# Recognition of a clostridial acyl carrier-related protein by a minibinder

The target was an acyl carrier-related protein from a peptide maturation system of Clostridium. Its binding site was a largely hydrophobic patch of helices and neighbouring loops, bordered by a few charged and polar side chains.

Target sequence: MEAILEKTLDKQQVLDKLSEVIERRFNFSVKEISPSWENELILGSKFGFTPRELIYLFFEVQKEFNLRIPQEHILDGSFKTLAGIADSILQVYESEN

Starting binder, 68 residues: SKLTIEEVFEMLDKLIEAVENGKISADEGEKILEKIIKKAKKSFKDDEVGKRQLKAAYLLVLAAMRNQ

This is the structural model for those sequences.
């Protein structure tokens, strides 16, 4: 049995955690809405979040990942989809300024 | 009168619905958004958490309307 490799956080791991947070906090099975659920618009008809739910999701992401999302990631449209949110999280984690 | 953050969120939900249904334009929606946020700021002057919530709400709703 090979040694367990320490892994850096990758996008699929972030997406899996996001889906888990959404199921737990919003009682919503996001992986079931589409084969490409990570690219569905959060405010779109299939995902069906209200603006209130998106705002709550924003704060849950910061809490669950223990990070602060820069305003630039909101303004560039990253919070339109879970894939965009995952990219934002990764950029914050990998930020070495 | 003082607004709660939940009342603000409800107003924002209705605003987005009106823009999506074509009842108002995105440009009209932005003006209404600014009025809602400006009025709400009075209720959160000494509430740092509420001010952060209000700022995030403004930015998220603004981004949503601009991607219509």
């Amino acid at each position: 049995m090979e040694a367990i490799l320490e892994k850096t956080l990758d996008k699929q791991q972030v997406l899996d955690k996001l889906s888990e947070v959404i199921e737990r906090r919003f009682n919503f099975s996001v992986k079931e809405i589409s084969p490409s659920w990570e690219n569905e618009l959060i405010l779109g008809s299939k995902f069906g979040f209200t603006p209130r739910e998106l705002i709550y999701l924003f704060f849950e992401v910061q809490k669950e990942f223990n990070l602060r999302i820069p305003q630039e990631h909101i303004l560039d449209g990253s919070f339109k989809t879970l894939a965009g949110i995952a990219d934002s999280i990764l950029q914050v984690y990998e930020s070495e300024n | 009168s003082k607004l709660t953050i939940e009342e603000v969120f409800e107003m924002l939900d209705k605003l987005i619905e009106a823009v999506e249904n074509g009842k108002i334009s995105a440009d009209e929606g932005e003006k209404i958004l600014e009025k809602i946020i400006k009025k709400a700021k009075k209720s959160f002057k000494d509430d740092e958490v509420g001010k952060r919530q209000l700022k995030a709400a403004y930015l998220l709703v603004l981004a949503a309307m601009r991607n219509q």

The structures and all effects on binding described here were computed by a predictive model, and none was measured.

The binder presented its first and third helices to the site. Each mutant was made from the working design, the best obtained up to that point, and compared with it.

## p.Leu59Thr and p.Asn67Tyr

Together, p.Leu59Thr and p.Asn67Tyr were predicted to be deleterious. Binder Leu59 had rested against target Gln71, Ile74 and Leu75, and binder Asn67 against target Lys80. The mutant could not be placed reliably. Small, polar threonine may have covered the patch poorly, but the tyrosine could also have been responsible.

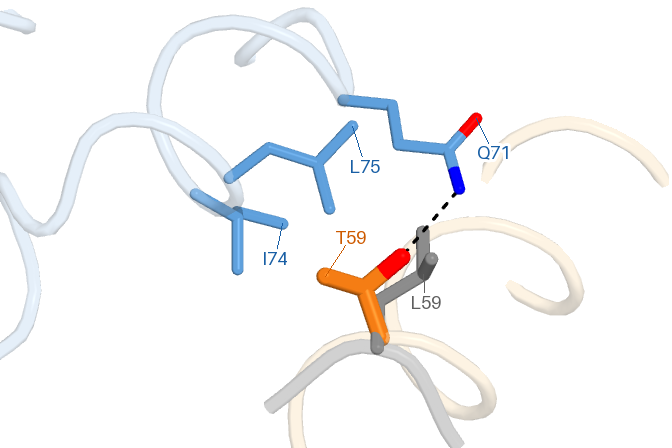
The p.Leu59Thr replacement near target Gln71, Ile74 and Leu75, with the old side chain gray, the new one orange and target residues blue. The close-ups each come from a single predicted structure, whose polar contacts are dashed; some don't hold up in repeat predictions, and the text doesn't count them.

## p.Leu60Arg

The p.Leu60Arg replacement was expected to reduce affinity. Binder Leu60, in the third helix, had nestled among target Leu54, Ile55, Phe58, Ile74 and Phe79. Arginine left the binding arrangement uncertain, probably because this nonpolar pocket suited neither its length nor its charge.

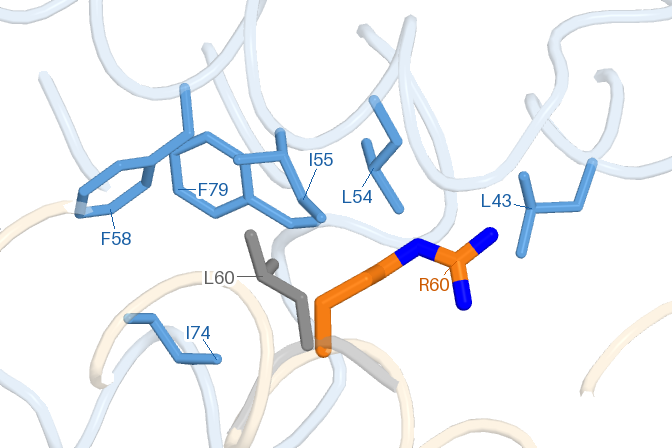
The p.Leu60Arg mutant overlaid on the earlier pose, among target Leu54, Ile55, Phe58, Ile74 and Phe79.

## p.Lys55Glu

Charge reversal by p.Lys55Glu was predicted to be neutral, and the starting design was kept. Either side chain only grazed target Gln71, suggesting that charge mattered little at this edge.

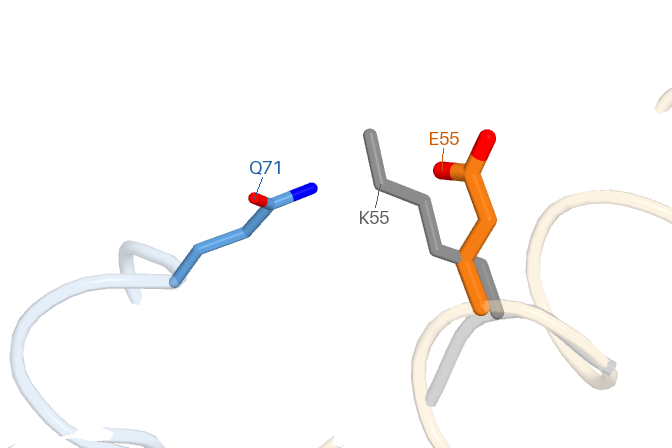
The p.Lys55Glu replacement beside target Gln71.

## p.Asp13Phe and p.Leu60Trp

Reduced affinity was expected from p.Asp13Phe combined with p.Leu60Trp. No dependable complex emerged. Phenylalanine could not reproduce the salt bridge from binder Asp13 to target Arg52, and tryptophan may have overfilled the leucine's pocket. Either could have accounted for the result.

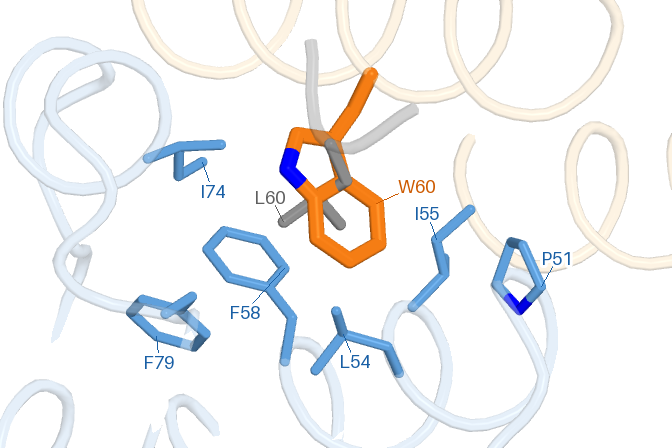
The p.Leu60Trp replacement with target Pro51, Leu54, Ile55, Phe58, Ile74 and Phe79.

## p.Phe9Leu and p.Ile16Glu

Two first-helix replacements, p.Phe9Leu and p.Ile16Glu, were jointly predicted to be beneficial and entered the working design. Binder Leu9 met target Arg52, Ile55 and Tyr56, as phenylalanine had, while binder Glu16 retained the contact with target Pro51. The unchanged partners offered no clear explanation for the gain.

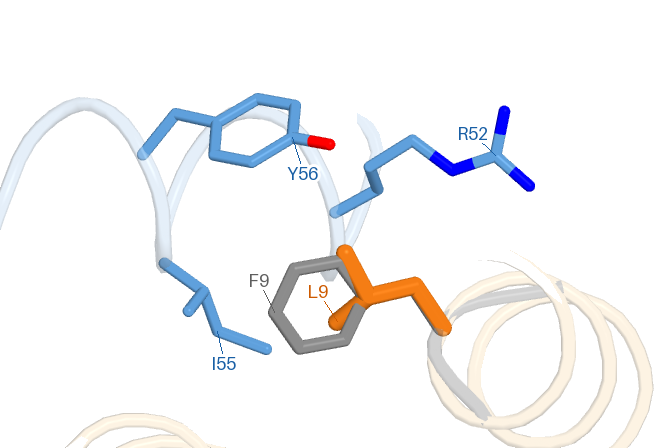
The p.Phe9Leu replacement against target Arg52, Ile55 and Tyr56.

## p.Glu10Asp

The p.Glu10Asp replacement was expected to enhance affinity greatly and was carried forward. Both acids formed a salt bridge from the first helix to target Arg52. Aspartate, one methylene shorter, may have held its carboxylate at a better distance or with less flexibility.

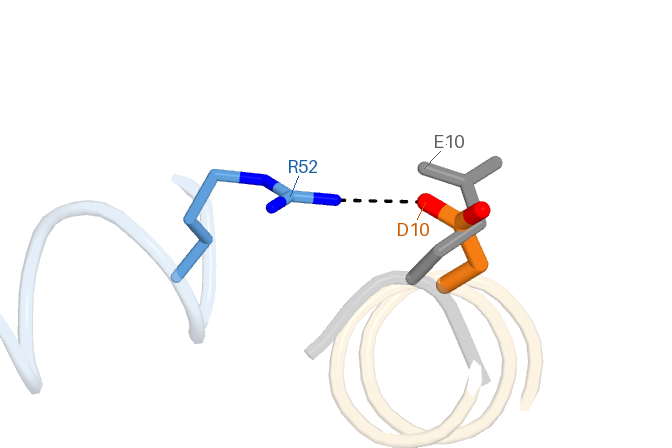
The p.Glu10Asp replacement beside target Arg52.

## p.Glu17Lys and p.Arg52Gly

The mutant carrying p.Glu17Lys and p.Arg52Gly was predicted to be deleterious. Binder position 17 had no persistent target contact in either form, and the binder's own Arg52, like the glycine replacing it, merely brushed target Phe59. The cause may have been indirect, since glycine tends to destabilize helices.

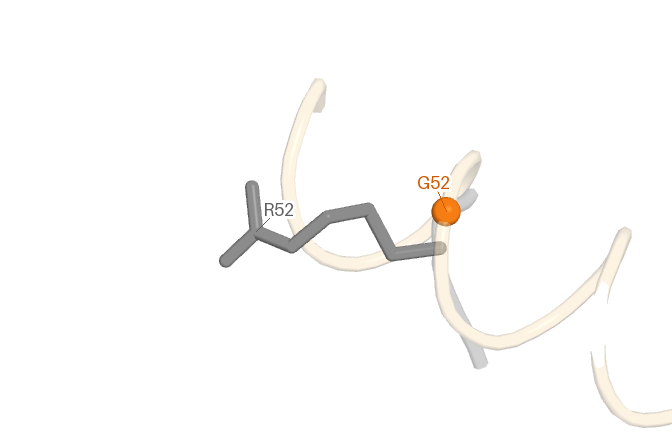
The binder's p.Arg52Gly replacement, with no target residue near enough to be drawn.

## p.Glu20Lys and p.Ala63Val

Pairing p.Glu20Lys with p.Ala63Val was expected to enhance affinity, and both joined the working design. Binder Lys20 donated a hydrogen bond to the backbone of target Leu43, a loop residue that glutamate had scarcely reached. Binder Val63 settled against target Leu75, improving on alanine's glancing contact, although binder Leu59 lost touch with that residue. Either new interaction could have supplied the gain.

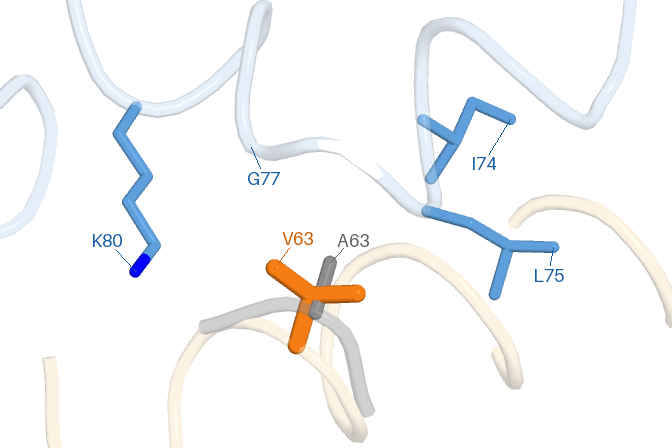
The p.Ala63Val replacement near target Ile74, Leu75, Gly77 and Lys80.

## p.Leu59Phe

The p.Leu59Phe replacement was predicted to be strongly deleterious. Phenylalanine kept the contacts with target Gln71 and Ile74 and regained Leu75, so lost contacts could not explain the outcome. The rigid ring may have fitted this surface less well than leucine.

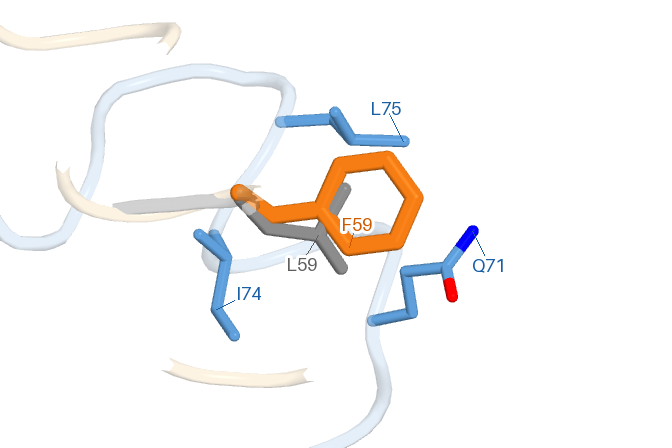
The p.Leu59Phe replacement against target Gln71, Ile74 and Leu75.

## p.Asp10Glu, p.Leu59Ile, p.Leu60Phe and p.Val63Met

A large reduction in affinity was expected from p.Asp10Glu, p.Leu59Ile, p.Leu60Phe and p.Val63Met together. In the binder's first helix, Glu10 no longer formed a salt bridge to target Arg52, while Asp13 and Lys20 lost their hydrogen bonds to the backbones of target Arg52 and Leu43, respectively.

In its third helix, Phe60 occupied the same pocket, Ile59 traded target Gln71 for Leu75, Met63 moved from target Leu75 to Leu43 and Lys80, and Ala64 gained target Pro51. Added bulk may have shifted the binder, and undoing the favourable Asp10 probably contributed.

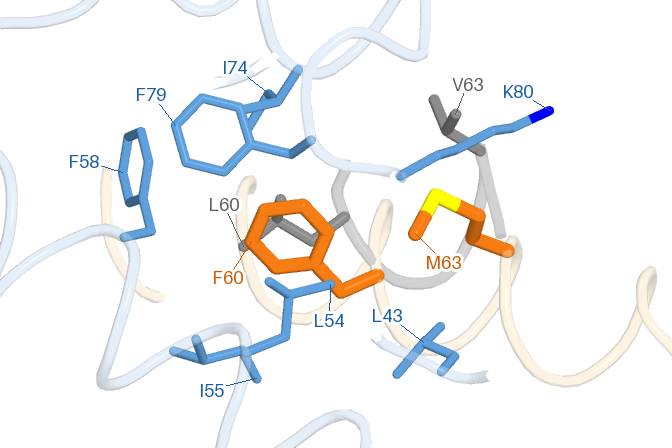
The p.Leu60Phe and p.Val63Met replacements with target Leu43, Leu54, Ile55, Phe58, Ile74, Phe79 and Lys80.

## p.Glu6Phe and p.Gln68Asn

In combination, p.Glu6Phe and p.Gln68Asn were predicted to be highly deleterious. The model found no convincing placement for this mutant. Binder Glu6 had made a salt bridge to target Arg52 and a hydrogen bond to target Tyr56, both impossible for phenylalanine. Binder Gln68 had no lasting contact, making the lost acid the likelier, though unproven, cause.

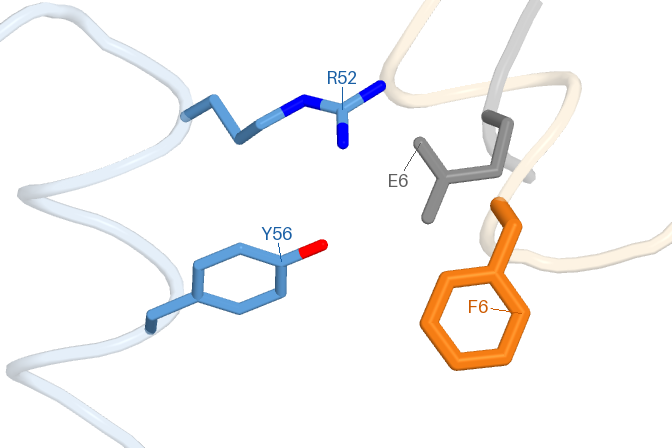
The p.Glu6Phe replacement near target Arg52 and Tyr56.

## p.Gln68Tyr

At the binder's C terminus, p.Gln68Tyr was expected to reduce affinity sharply. Glutamine had not engaged the target consistently, and tyrosine only skimmed target Leu43. These contacts left the loss unexplained.

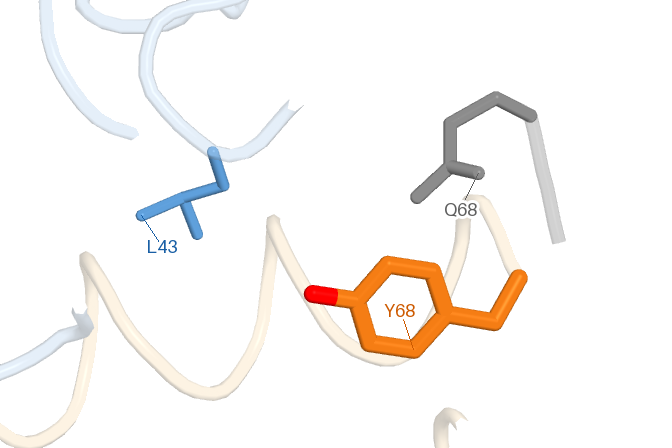
The p.Gln68Tyr replacement near target Leu43, with the previous binder overlaid on the new pose.

## p.Leu9Met and p.Lys20Glu

A strongly deleterious effect was predicted for p.Leu9Met with p.Lys20Glu. Binder Leu9 had by then rested on target Arg52 and Tyr56, whereas methionine met Arg52 and Ile55. Binder Glu20 lost the hydrogen bond to target Leu43, as a carboxylate cannot donate to a backbone carbonyl. The two effects were not separated.

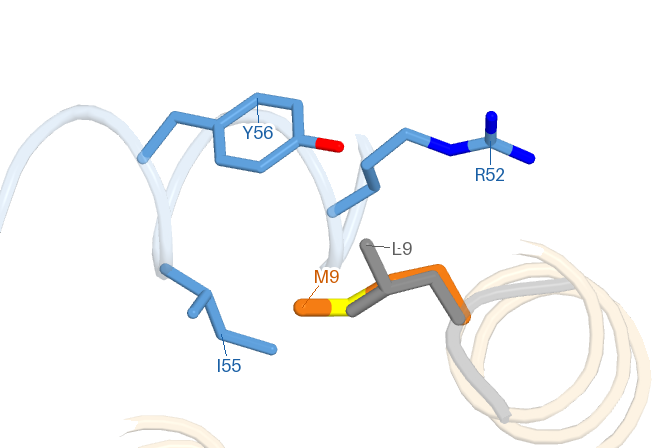
The p.Leu9Met replacement beside target Arg52, Ile55 and Tyr56.

## p.Glu16Asp

The p.Glu16Asp replacement was predicted to be beneficial and was adopted. Both acids lay against target Pro51. The shorter one may have sat more comfortably there, but no new contact accounted for the improvement.

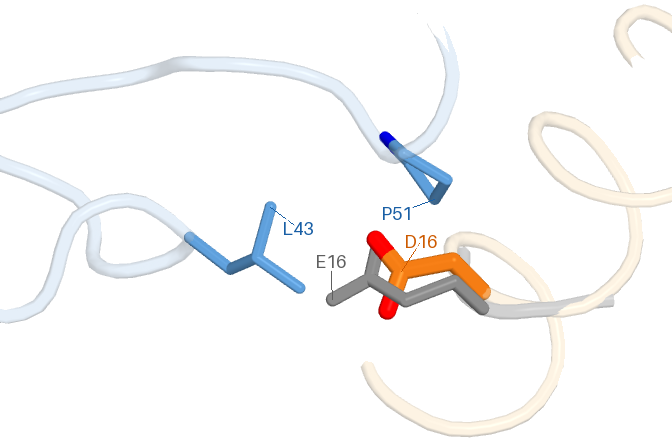
The p.Glu16Asp replacement near target Leu43 and Pro51.

## p.Ile5Trp, p.Asp16Glu, p.Lys55Glu and p.Ala56Pro

The mutant combining p.Ile5Trp, p.Asp16Glu, p.Lys55Glu and p.Ala56Pro was expected to enhance affinity and became the working design. Binder Trp5 lightly touched target Ile55 and Tyr56, where isoleucine had made no stable contact, and binder Glu16 reached target Leu43 as well as Pro51. Binder Pro56 kept alanine's contacts with target Phe58 and Phe59, while binder Glu55 remained marginal to target Gln71.

Earlier, Glu55 alone had been neutral and Glu16 less favourable than aspartate. This pointed tentatively to the tryptophan or the proline, whose ring can pack well against aromatic side chains.

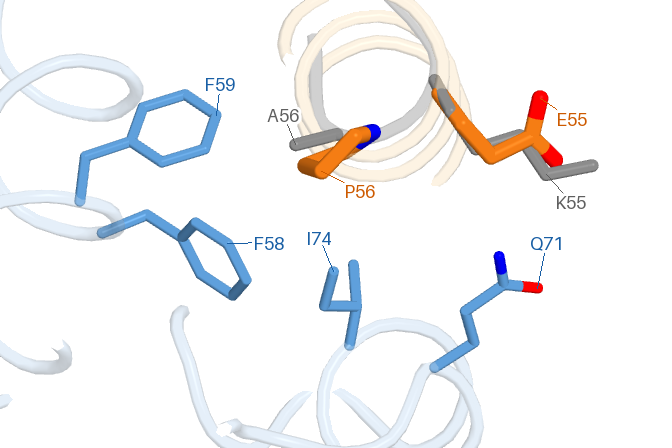
The p.Ala56Pro and p.Lys55Glu replacements with target Phe58, Phe59, Gln71 and Ile74.

## p.Leu9Trp and p.Asp13Leu

Affinity was expected to fall steeply with p.Leu9Trp and p.Asp13Leu. The complex could no longer be modelled with confidence. Binder Asp13 had held target Arg52 through both a salt bridge and a backbone hydrogen bond, which leucine's side chain could not provide. Tryptophan may also have crowded target Arg52 and Tyr56, where binder Leu9 had rested.

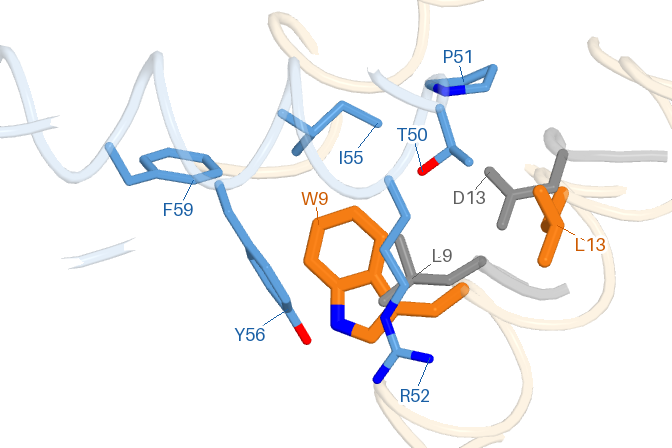
The p.Leu9Trp and p.Asp13Leu replacements near target Pro51, Arg52, Ile55 and Tyr56.

## The resulting design and the target's preferences

The best design overall came from the mutant that introduced Trp5 and Pro56. It also differed from the start by Leu9, Asp10, Glu16, Lys20, Glu55 and Val63. Its interface was modelled confidently, and its predicted binding was far better than that of the starting binder.

Final sequence: SKLTWEEVLDMLDKLEEAVKNGKISADEGEKILEKIIKKAKKSFKDDEVGKRQLEPAYLLVLVAMRNQ

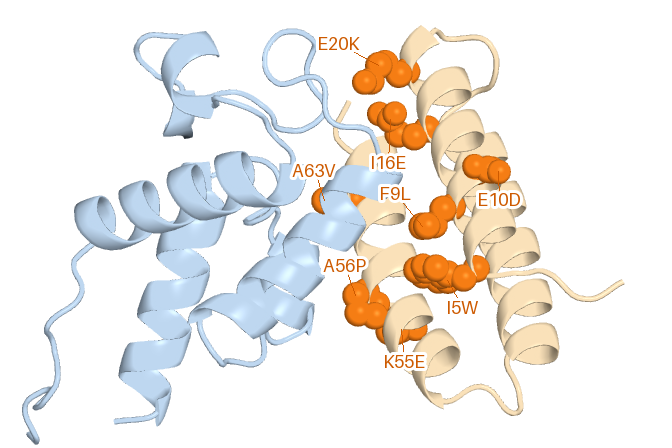
The final complex, with the target pale blue, the binder pale orange and side chains differing from the start as orange spheres.

On the binder's first helix, the predictions favoured acids at positions 6, 10 and 13 around target Arg52, with the clearest evidence for aspartate at 10. They also favoured designs with leucine at 9, an acid at 16 beside target Pro51, and lysine at 20 as a donor to the target Leu43 backbone.

On the third helix, they favoured moderately sized nonpolar side chains: Leu60 in the target's hydrophobic pocket, Leu59 against target Gln71 and Ile74, Val63 against target Leu75, and alanine or proline at 56 against target Phe58 and Phe59. Position 55 accepted either charge.

The predictions argued against arginine at binder position 60 and aromatic rings at 59 or 68. On the evidence of combined replacements only, they also discouraged aromatic bulk at 60, glycine at 52, and hydrophobic substitutes for the acids facing target Arg52.